# Binding a DUF3024 protein with a nanobody

A tryptophan on one strand of the target, a bacterial DUF3024 domain-containing protein, lies against two of this nanobody's three binding loops (CDRs).

Target sequence: MAFNELDFQRIKKHVGGLCEKRSPVHLRSELRLIYNIENQSVIIFEERPDWRNSDVFTQTEIGKMTFVRSQKVWKLFWMRGNLKWHSYDPLPSASNLESLVAEIDEDPMCCFFG

Starting nanobody: DVQLVESGGGLVQAGGSLRLSCAASGFTISKSRMYWGRQAPGKGREWVSDIFGPGGNTYYASSVKGRFTISRDNAKNTLYLQMNNLKPEDTALYYCVKKVHIISYPYPYVWGQGTQVTVSS

A model of the two together, with the target as the first chain:
């Protein structure tokens, strides 16, 4: 099943809130955080202007949170140097999105922001 | 500024060993996500190994697991790659990488210049 309106509201509040927090307006043209929703996944990207054409942004995957409906949990993944998603072992899942967003923001393992 | 300087490469016969070093400055290596990568002649860049987090968690590419060991010396702010039982296919330019989320860098990564490892048969 697709995300419903309540799901979108929670995603916008928590993931969108993180993205706003880490994209201050005065610096947003040079480095910002955004998210996209793809199927049952919420993917956070870092965007930077392309050095050849500042009208184009390049994107780098930061983190992915996937809702598994049969288990009623969100799973957390991070992008490793091999450019593949890997389960985030310190907190691989949670029943609420808020816990995963807080973990990404704290980044105690330096997995998301380095 | 973040700077990474690799050393320890060279020419070695198959079955031999080398230890690579990456001297880091401008940040604390123990609280950072660091990689070793390599690029063989005429090939794309290949991820080799990570070290990350305060506990020094590590991962390895399957092609090097059991032969290579990533480590760090926090007092010297230096990353290492111990390479044992080297094979000709390990021949590559080896470089260390730091992931960054800082406006002053045009890319989300900082690379060193690299150090050449050549394994003769």
């Amino acid at each position: 099943m697709a995300f419903n309106e309540l799901d979108f509201q929670r995603i916008k509040k928590h993931v969108g809130g993180l993205c706003e927090k880490r994209s201050p307006v005065h610096l947003r043209s040079e480095l910002r955080l955004i998210y996209n929703i793809e199927n049952q996944s919420v993917i956070i990207f870092e965007e930077r202007p392309d050095w050849r054409n500042s009208d184009v942004f390049t994107q780098t995957e930061i983190g992915k949170m996937t809702f598994v409906r049969s288990q009623k949990v969100w799973k957390l993944f991070w992008m490793r140097g091999n450019l593949k998603w890997h389960s985030y072992d310190p907190l691989p899942s949670a029943s609420n999105l808020e816990s995963l967003v807080a973990e990404i923001d704290e980044d105690p393992m330096c997995c998301f922001f380095g | 500024d973040v700077q990474l300087v690799e050393s320890g490469g060279g020419l070695v016969q198959a079955g031999g060993s080398l230890r690579l070093s990456c001297a880091a400055s401008g940040f604390t290596i123990s609280k950072s996500r660091m990689y070793w990568g390599r690029q063989a002649p005429g090939k794309g860049r290949e991820w080799v190994s990570d070290i990350f987090g305060p506990g020094g968690n590590t991962y390895y590419a399957s092609s090097v697991k059991g032969r290579f060991t990533i480590s760090r010396d926090n007092a010297k702010n230096t990353l290492y790659l111990q390479m044992n039982n080297l094979k000709p296919e390990d021949t590559a330019l080896y470089y260390c990488v730091k992931k960054v989320h800082i406006i002053s860098y045009p890319y989300p990564y900082v690379w060193g210049q690299g150090t050449q490892v050549t394994v003769s048969s």

All structures and binding effects here come from computation, not measurement. Each round makes substitutions in the binder and compares the variant with the baseline, the best design so far. Residues belong to the binder unless marked as the target's.

## CDR3 beside target E46

After H101→R, is the nanobody expected to bind more or less avidly?

Prediction: Less avidly, it seems. H101 rests against target L31, E46 and F113 and hydrogen-bonds to that glutamate. Arginine could complement the charge but may be too long for the space. The variant has no reliable pose to confirm this, and H101 stays.

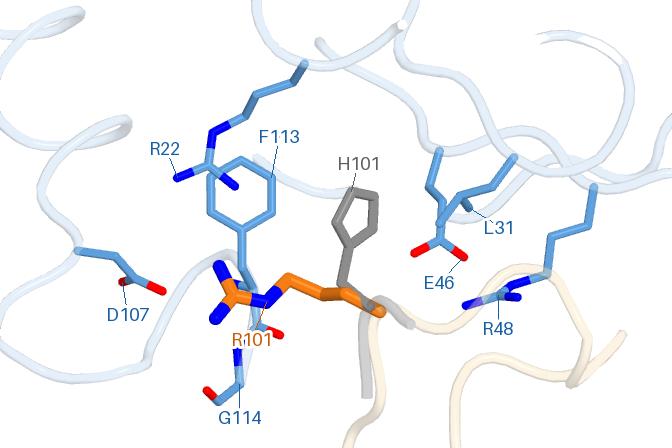
H101→R overlaid on the baseline pose near target L31, E46 and F113, with the old side chain gray, the new orange and target residues blue. Only one of the repeated predictions is pictured each time, with dashes for its possible hydrogen bonds; some don't hold up in repeat predictions, and the text doesn't count them.

Does H101→G give better predicted affinity than the baseline has?

Prediction: No, far poorer affinity. The variant cannot be placed with confidence, but glycine has no side chain for packing or hydrogen bonding. With arginine also worse, this site appears to favor histidine's compact polar ring.

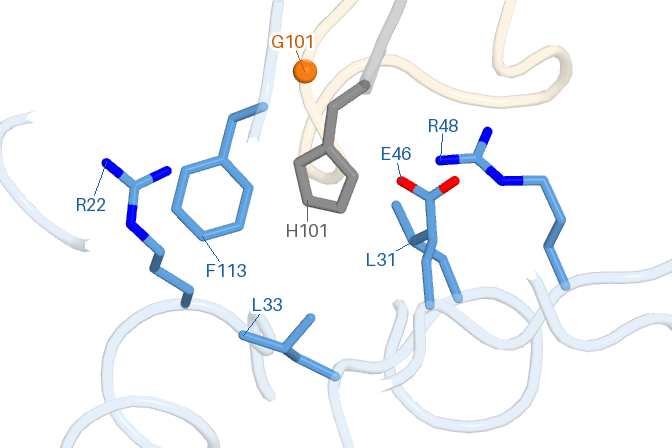
H101→G near target L31, L33, E46 and F113.

## CDR1 and CDR2 around target W78

True or false: R33→L/F52→L/N57→D would cost some modelled binding.

Prediction: False; binding improves, and this becomes the baseline. In CDR1, L33 keeps arginine's contact with target W78 but loses its other packing and its hydrogen bonds to the target backbone. In CDR2, L52 retains target W78 and C111 while releasing M109. D57 gains a salt bridge to target R80, despite the like charge of target D89 nearby. Either the new charge pair or a nonpolar neighbor for the tryptophan could help, but neither is isolated.

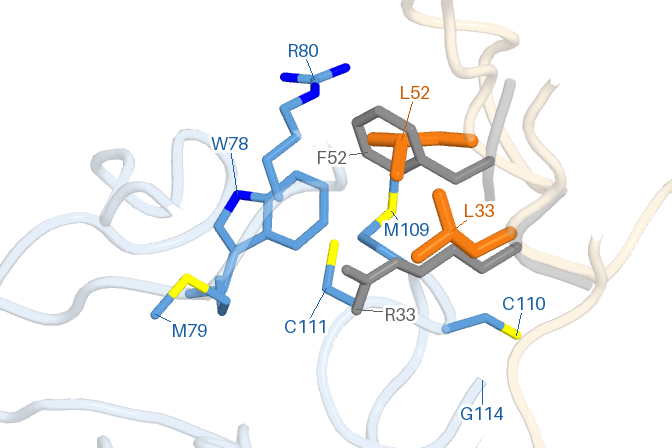
R33→L/F52→L near target W78, M109 and C111.

Is L52→F expected to increase affinity?

Prediction: No; little change is expected, so L52 stays. The restored ring adds target R80 and M109 to its contacts with W78 and C111, without evident benefit. The previous gain therefore probably comes from position 33, position 57 or both.

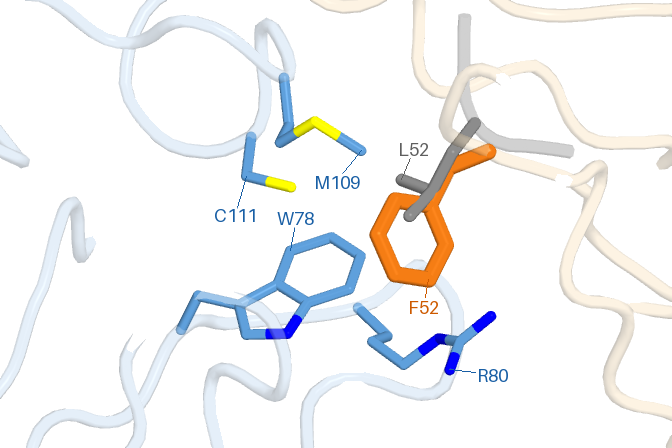
L52→F near target W78, R80, M109 and C111.

## The loops along the target's strands

With H101→G on this baseline, is modelled binding more or less avid?

Prediction: Far less avid, it seems. The histidine's packing and its hydrogen bond to target E46 are again removed, and the pose is uncertain. The substitutions in the other loops apparently cannot compensate.

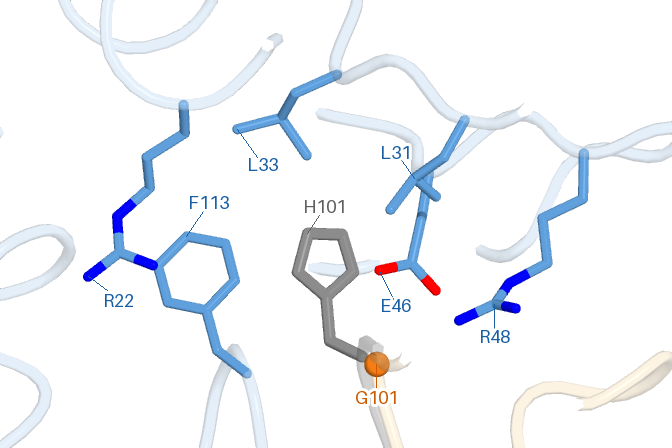
H101→G with target L31, E46, R48 and F113.

Does P54→Y/Y107→V/P108→Q improve predicted affinity over the baseline?

Prediction: No, affinity is far poorer. In the baseline, P54 meets target M109, Y107 packs and hydrogen-bonds with target W51, and P108 lies on target T60. Replacing two prolines may also loosen CDR2 and CDR3, but no dependable pose emerges and no single substitution can be blamed.

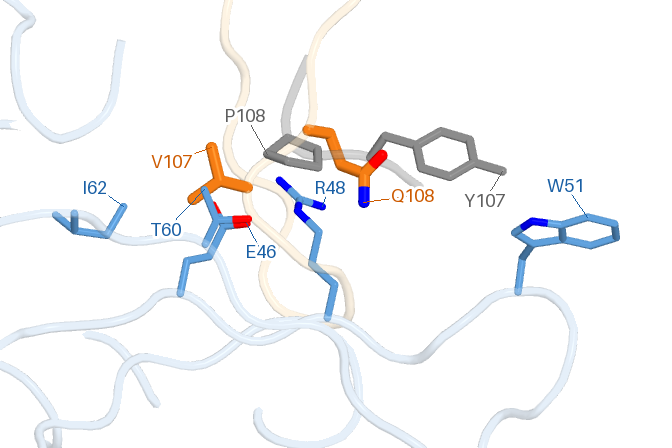
Y107→V/P108→Q overlaid on the baseline pose near target R48, W51 and T60.

True or false: D50→W would weaken computed binding.

Prediction: True, and the loss is large. D50 in CDR2 forms a salt bridge with target R80 and a hydrogen bond to the backbone of target G81. Tryptophan lacks the charge and may crowd this spot, though its placement is unresolved.

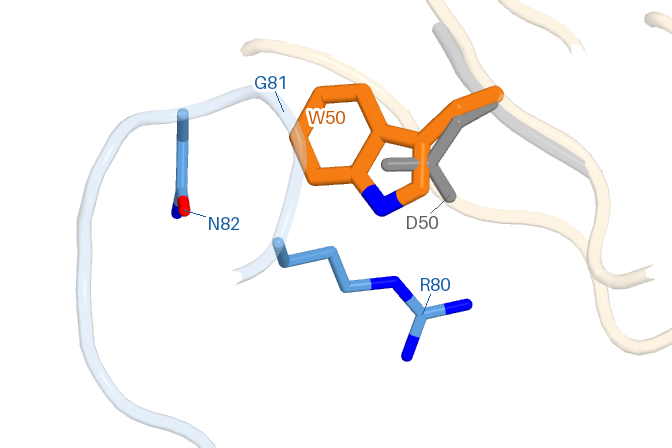
D50→W overlaid on the baseline pose near target R80, G81 and N82.

Is L33→G expected to raise affinity?

Prediction: No; a decrease is expected. Leucine leans on target W78, whereas glycine only grazes target C110, and P54 also loses its packing against target M109. A side chain covering the tryptophan seems useful, so L33 stays.

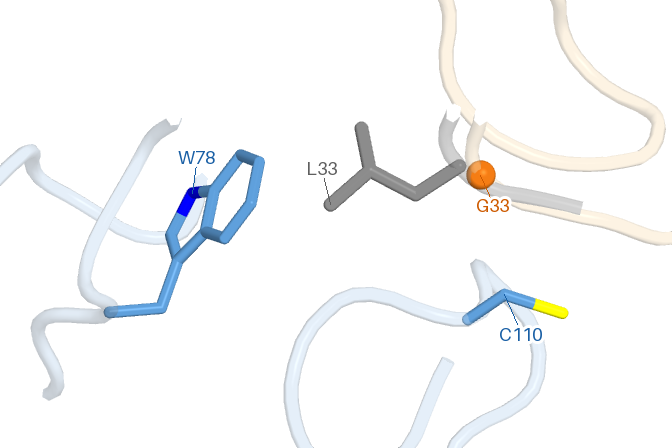
L33→G near target W78 and C110.

## CDR3 near target L31 and R48

After I102→S, should the modelled nanobody bind more or less avidly?

Prediction: More avidly, it seems, and S102 is carried forward. The backbone of I102 hydrogen-bonds to target R48, while serine only brushes target L31 and R48. Neighboring I103 also loses contact with target L27. These contacts do not explain the gain.

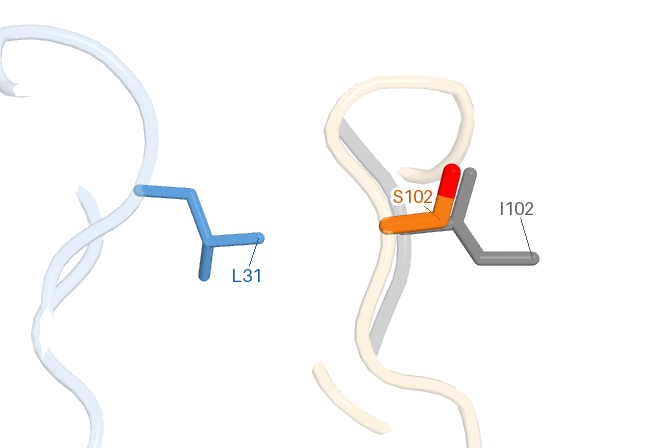
I102→S beside target L31.

Does K99→S/V100→L/S102→F give better computed affinity than the baseline?

Prediction: No, much poorer affinity. K99 hydrogen-bonds to the backbone of target C111 and F112, and the V100 backbone bonds to target R48. Serine is probably too short to replace lysine, and added bulk at 100 and 102 may disturb the loop. Without a trustworthy pose, both ideas remain tentative.

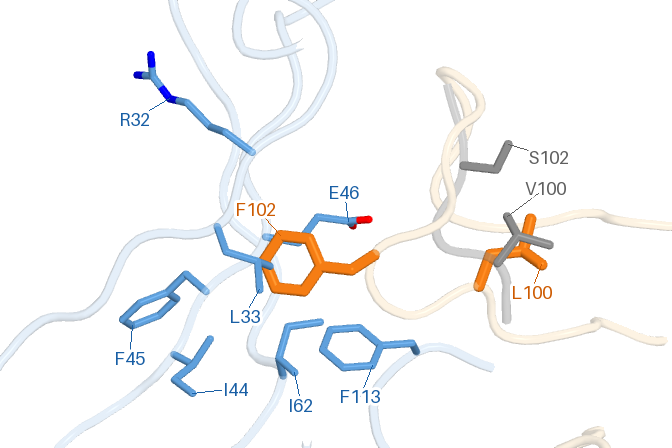
V100→L/S102→F overlaid on the baseline pose near target L33, E46, I62 and F113.

## Around target R80 and M109

True or false: T58→W would sacrifice some predicted binding.

Prediction: False; binding is about the same, and T58 stays. Both side chains at this CDR2 position merely skim target R80, so the large ring finds little to hold. I103 regains contact with target L27 without a clear benefit.

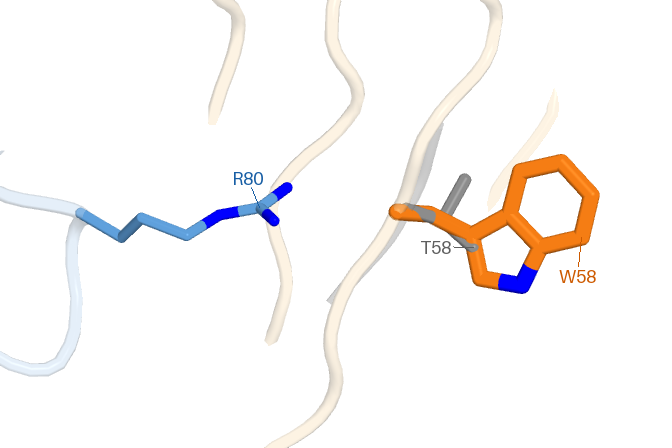
T58→W beside target R80.

Is Y59→Q/Y105→E/P106→E expected to strengthen binding?

Prediction: No; a large decrease is expected. Y59 lies against target R80, N82 and H86 and hydrogen-bonds to the asparagine. The Y105 backbone bonds to target R48, which P106 scarcely reaches. Losing two aromatic rings or adding adjacent negative charges could hurt, but the effects are inseparable and the new geometry is uncertain.

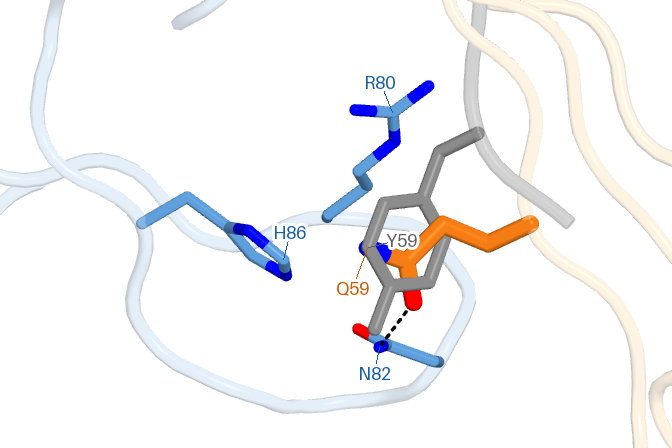
Y59→Q near target R80, N82 and H86.

After K31→Q/L52→D/Y109→F, is computed binding more or less avid?

Prediction: More avid, it seems, and all three join the baseline. Position 31 stays at the fringe, near target C110. D52 gives up leucine's packing against target W78 and only grazes target M109 and C111, while F109 loses a faint contact with target T60. Elsewhere, G53 gains a backbone-to-backbone hydrogen bond with target M109, and K99 settles against target F113. The benefit may thus be indirect, through better seating of the loops, and cannot be assigned to one substitution.

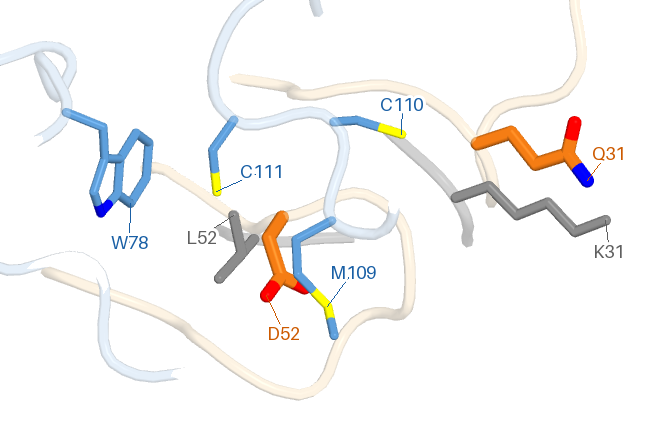
K31→Q/L52→D near target W78, M109, C110 and C111.

## Across the site, from target R80 to W51

Does D57→H/H101→G/Y107→S offer better predicted affinity than the baseline?

Prediction: No, far poorer affinity. H57 has a backbone hydrogen bond to target R80 in place of the salt bridge. G101 keeps only glancing contact with histidine's partners, and S107 leaves target W51 for a light touch on target R48. H101→G alone is very damaging in earlier rounds, so it could account for this loss.

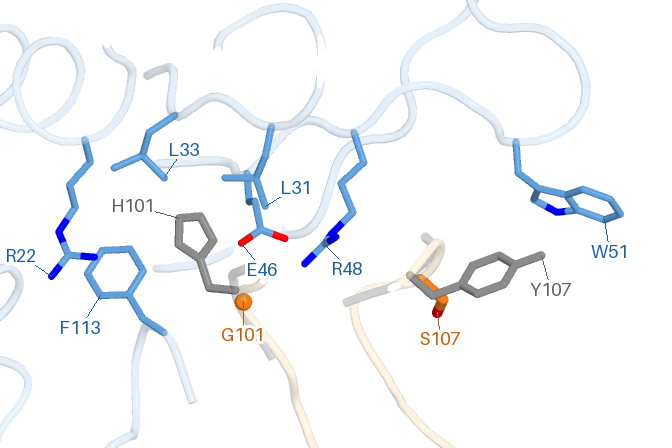
H101→G/Y107→S near target E46, R48, W51 and F113.

True or false: Y35→S/D50→E/P108→H would reduce modelled binding.

Prediction: True, much binding is lost. Y35 and D50 both engage target G81, D50 pairs with target R80, and P108 contacts target T60. Glutamate keeps the charge, but its extra length may spoil the geometry. Either accompanying substitution could matter as much, and no reliable pose settles the issue.

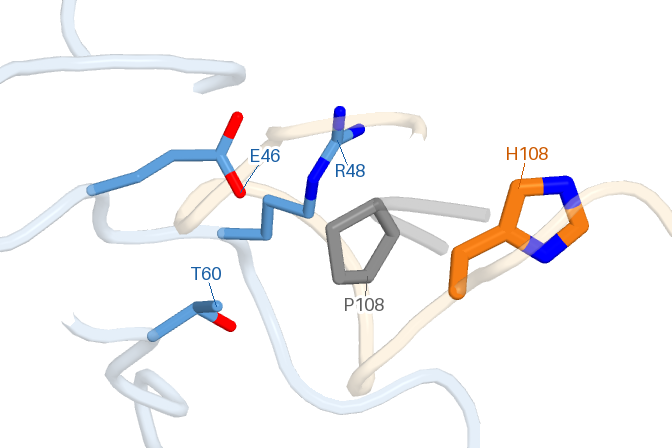
P108→H overlaid on the baseline pose near target E46, R48 and T60.

Is K99→Q expected to increase affinity?

Prediction: No; a decrease is expected. Lysine hydrogen-bonds to the backbone of target F112 and lies along target F113 and G114, at the chain's end. Glutamine only brushes target T60, I62 and G114. Although H101 gains a hydrogen bond to the target backbone, H101, Y105 and P108 each lose a contact, suggesting that the long, positive lysine helps position CDR3.

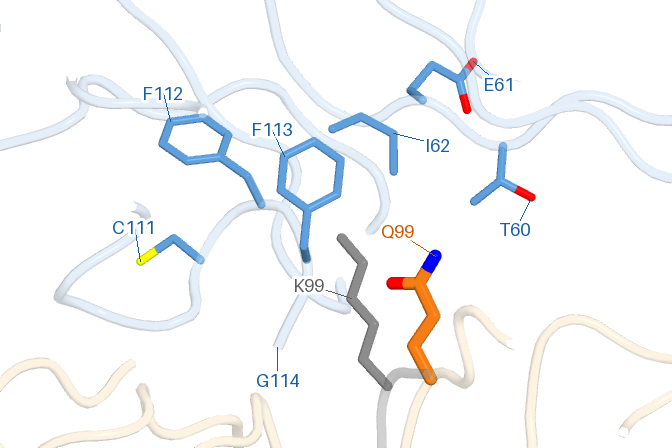
K99→Q near target T60, I62, F112, F113 and G114.

After Y107→G, is the nanobody predicted to bind more or less avidly?

Prediction: More avidly, it seems, and G107 is kept. Tyrosine's packing and hydrogen bond with target W51 give way to a backbone hydrogen bond with target R48. Glycine's flexibility may let CDR3 adopt a better-fitting shape. Valine and serine appear here only alongside other substitutions, so whether glycine itself is needed remains open.

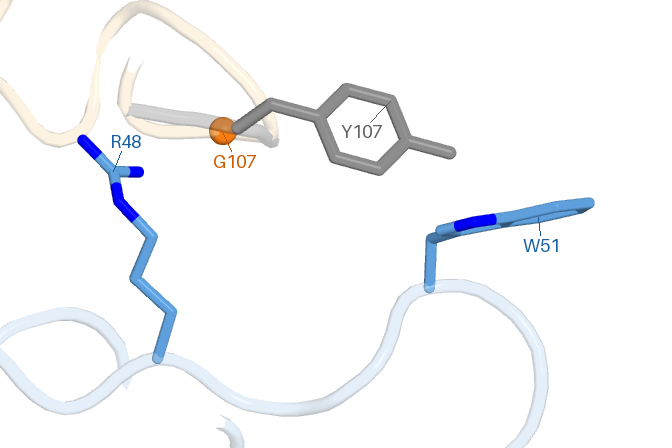
Y107→G near target R48 and W51.

## The whole interface

The best design carries K31→Q/R33→L/F52→D/N57→D/I102→S/Y107→G/Y109→F. Its predicted binding is far better than the start's, and its interface is modelled with confidence.

Final sequence: DVQLVESGGGLVQAGGSLRLSCAASGFTISQSLMYWGRQAPGKGREWVSDIDGPGGDTYYASSVKGRFTISRDNAKNTLYLQMNNLKPEDTALYYCVKKVHSISYPGPFVWGQGTQVTVSS

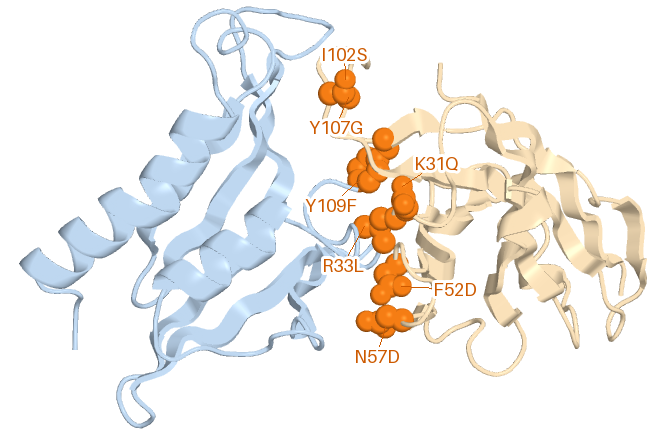
The final complex, with the target pale blue, the binder pale orange and side chains that differ from the start as orange spheres.

What does this target want from a binder? The predictions favor histidine at 101, hydrogen-bonded to target E46 among nonpolar neighbors, and lysine at 99 against the target's C-terminal backbone. They favor leucine at 33 to cover target W78, and aspartate at 50 to pair with target R80. D57 and Y59 also engage that arginine, though neither is tested alone. At 102 and 107 they favor the small residues serine and glycine, in a CDR3 that holds target R48 through its backbone.

The predictions discourage arginine or glycine at 101, glutamine at 99, glycine at 33 and tryptophan at 50. They show no reward for extra aromatic bulk at 52 or 58.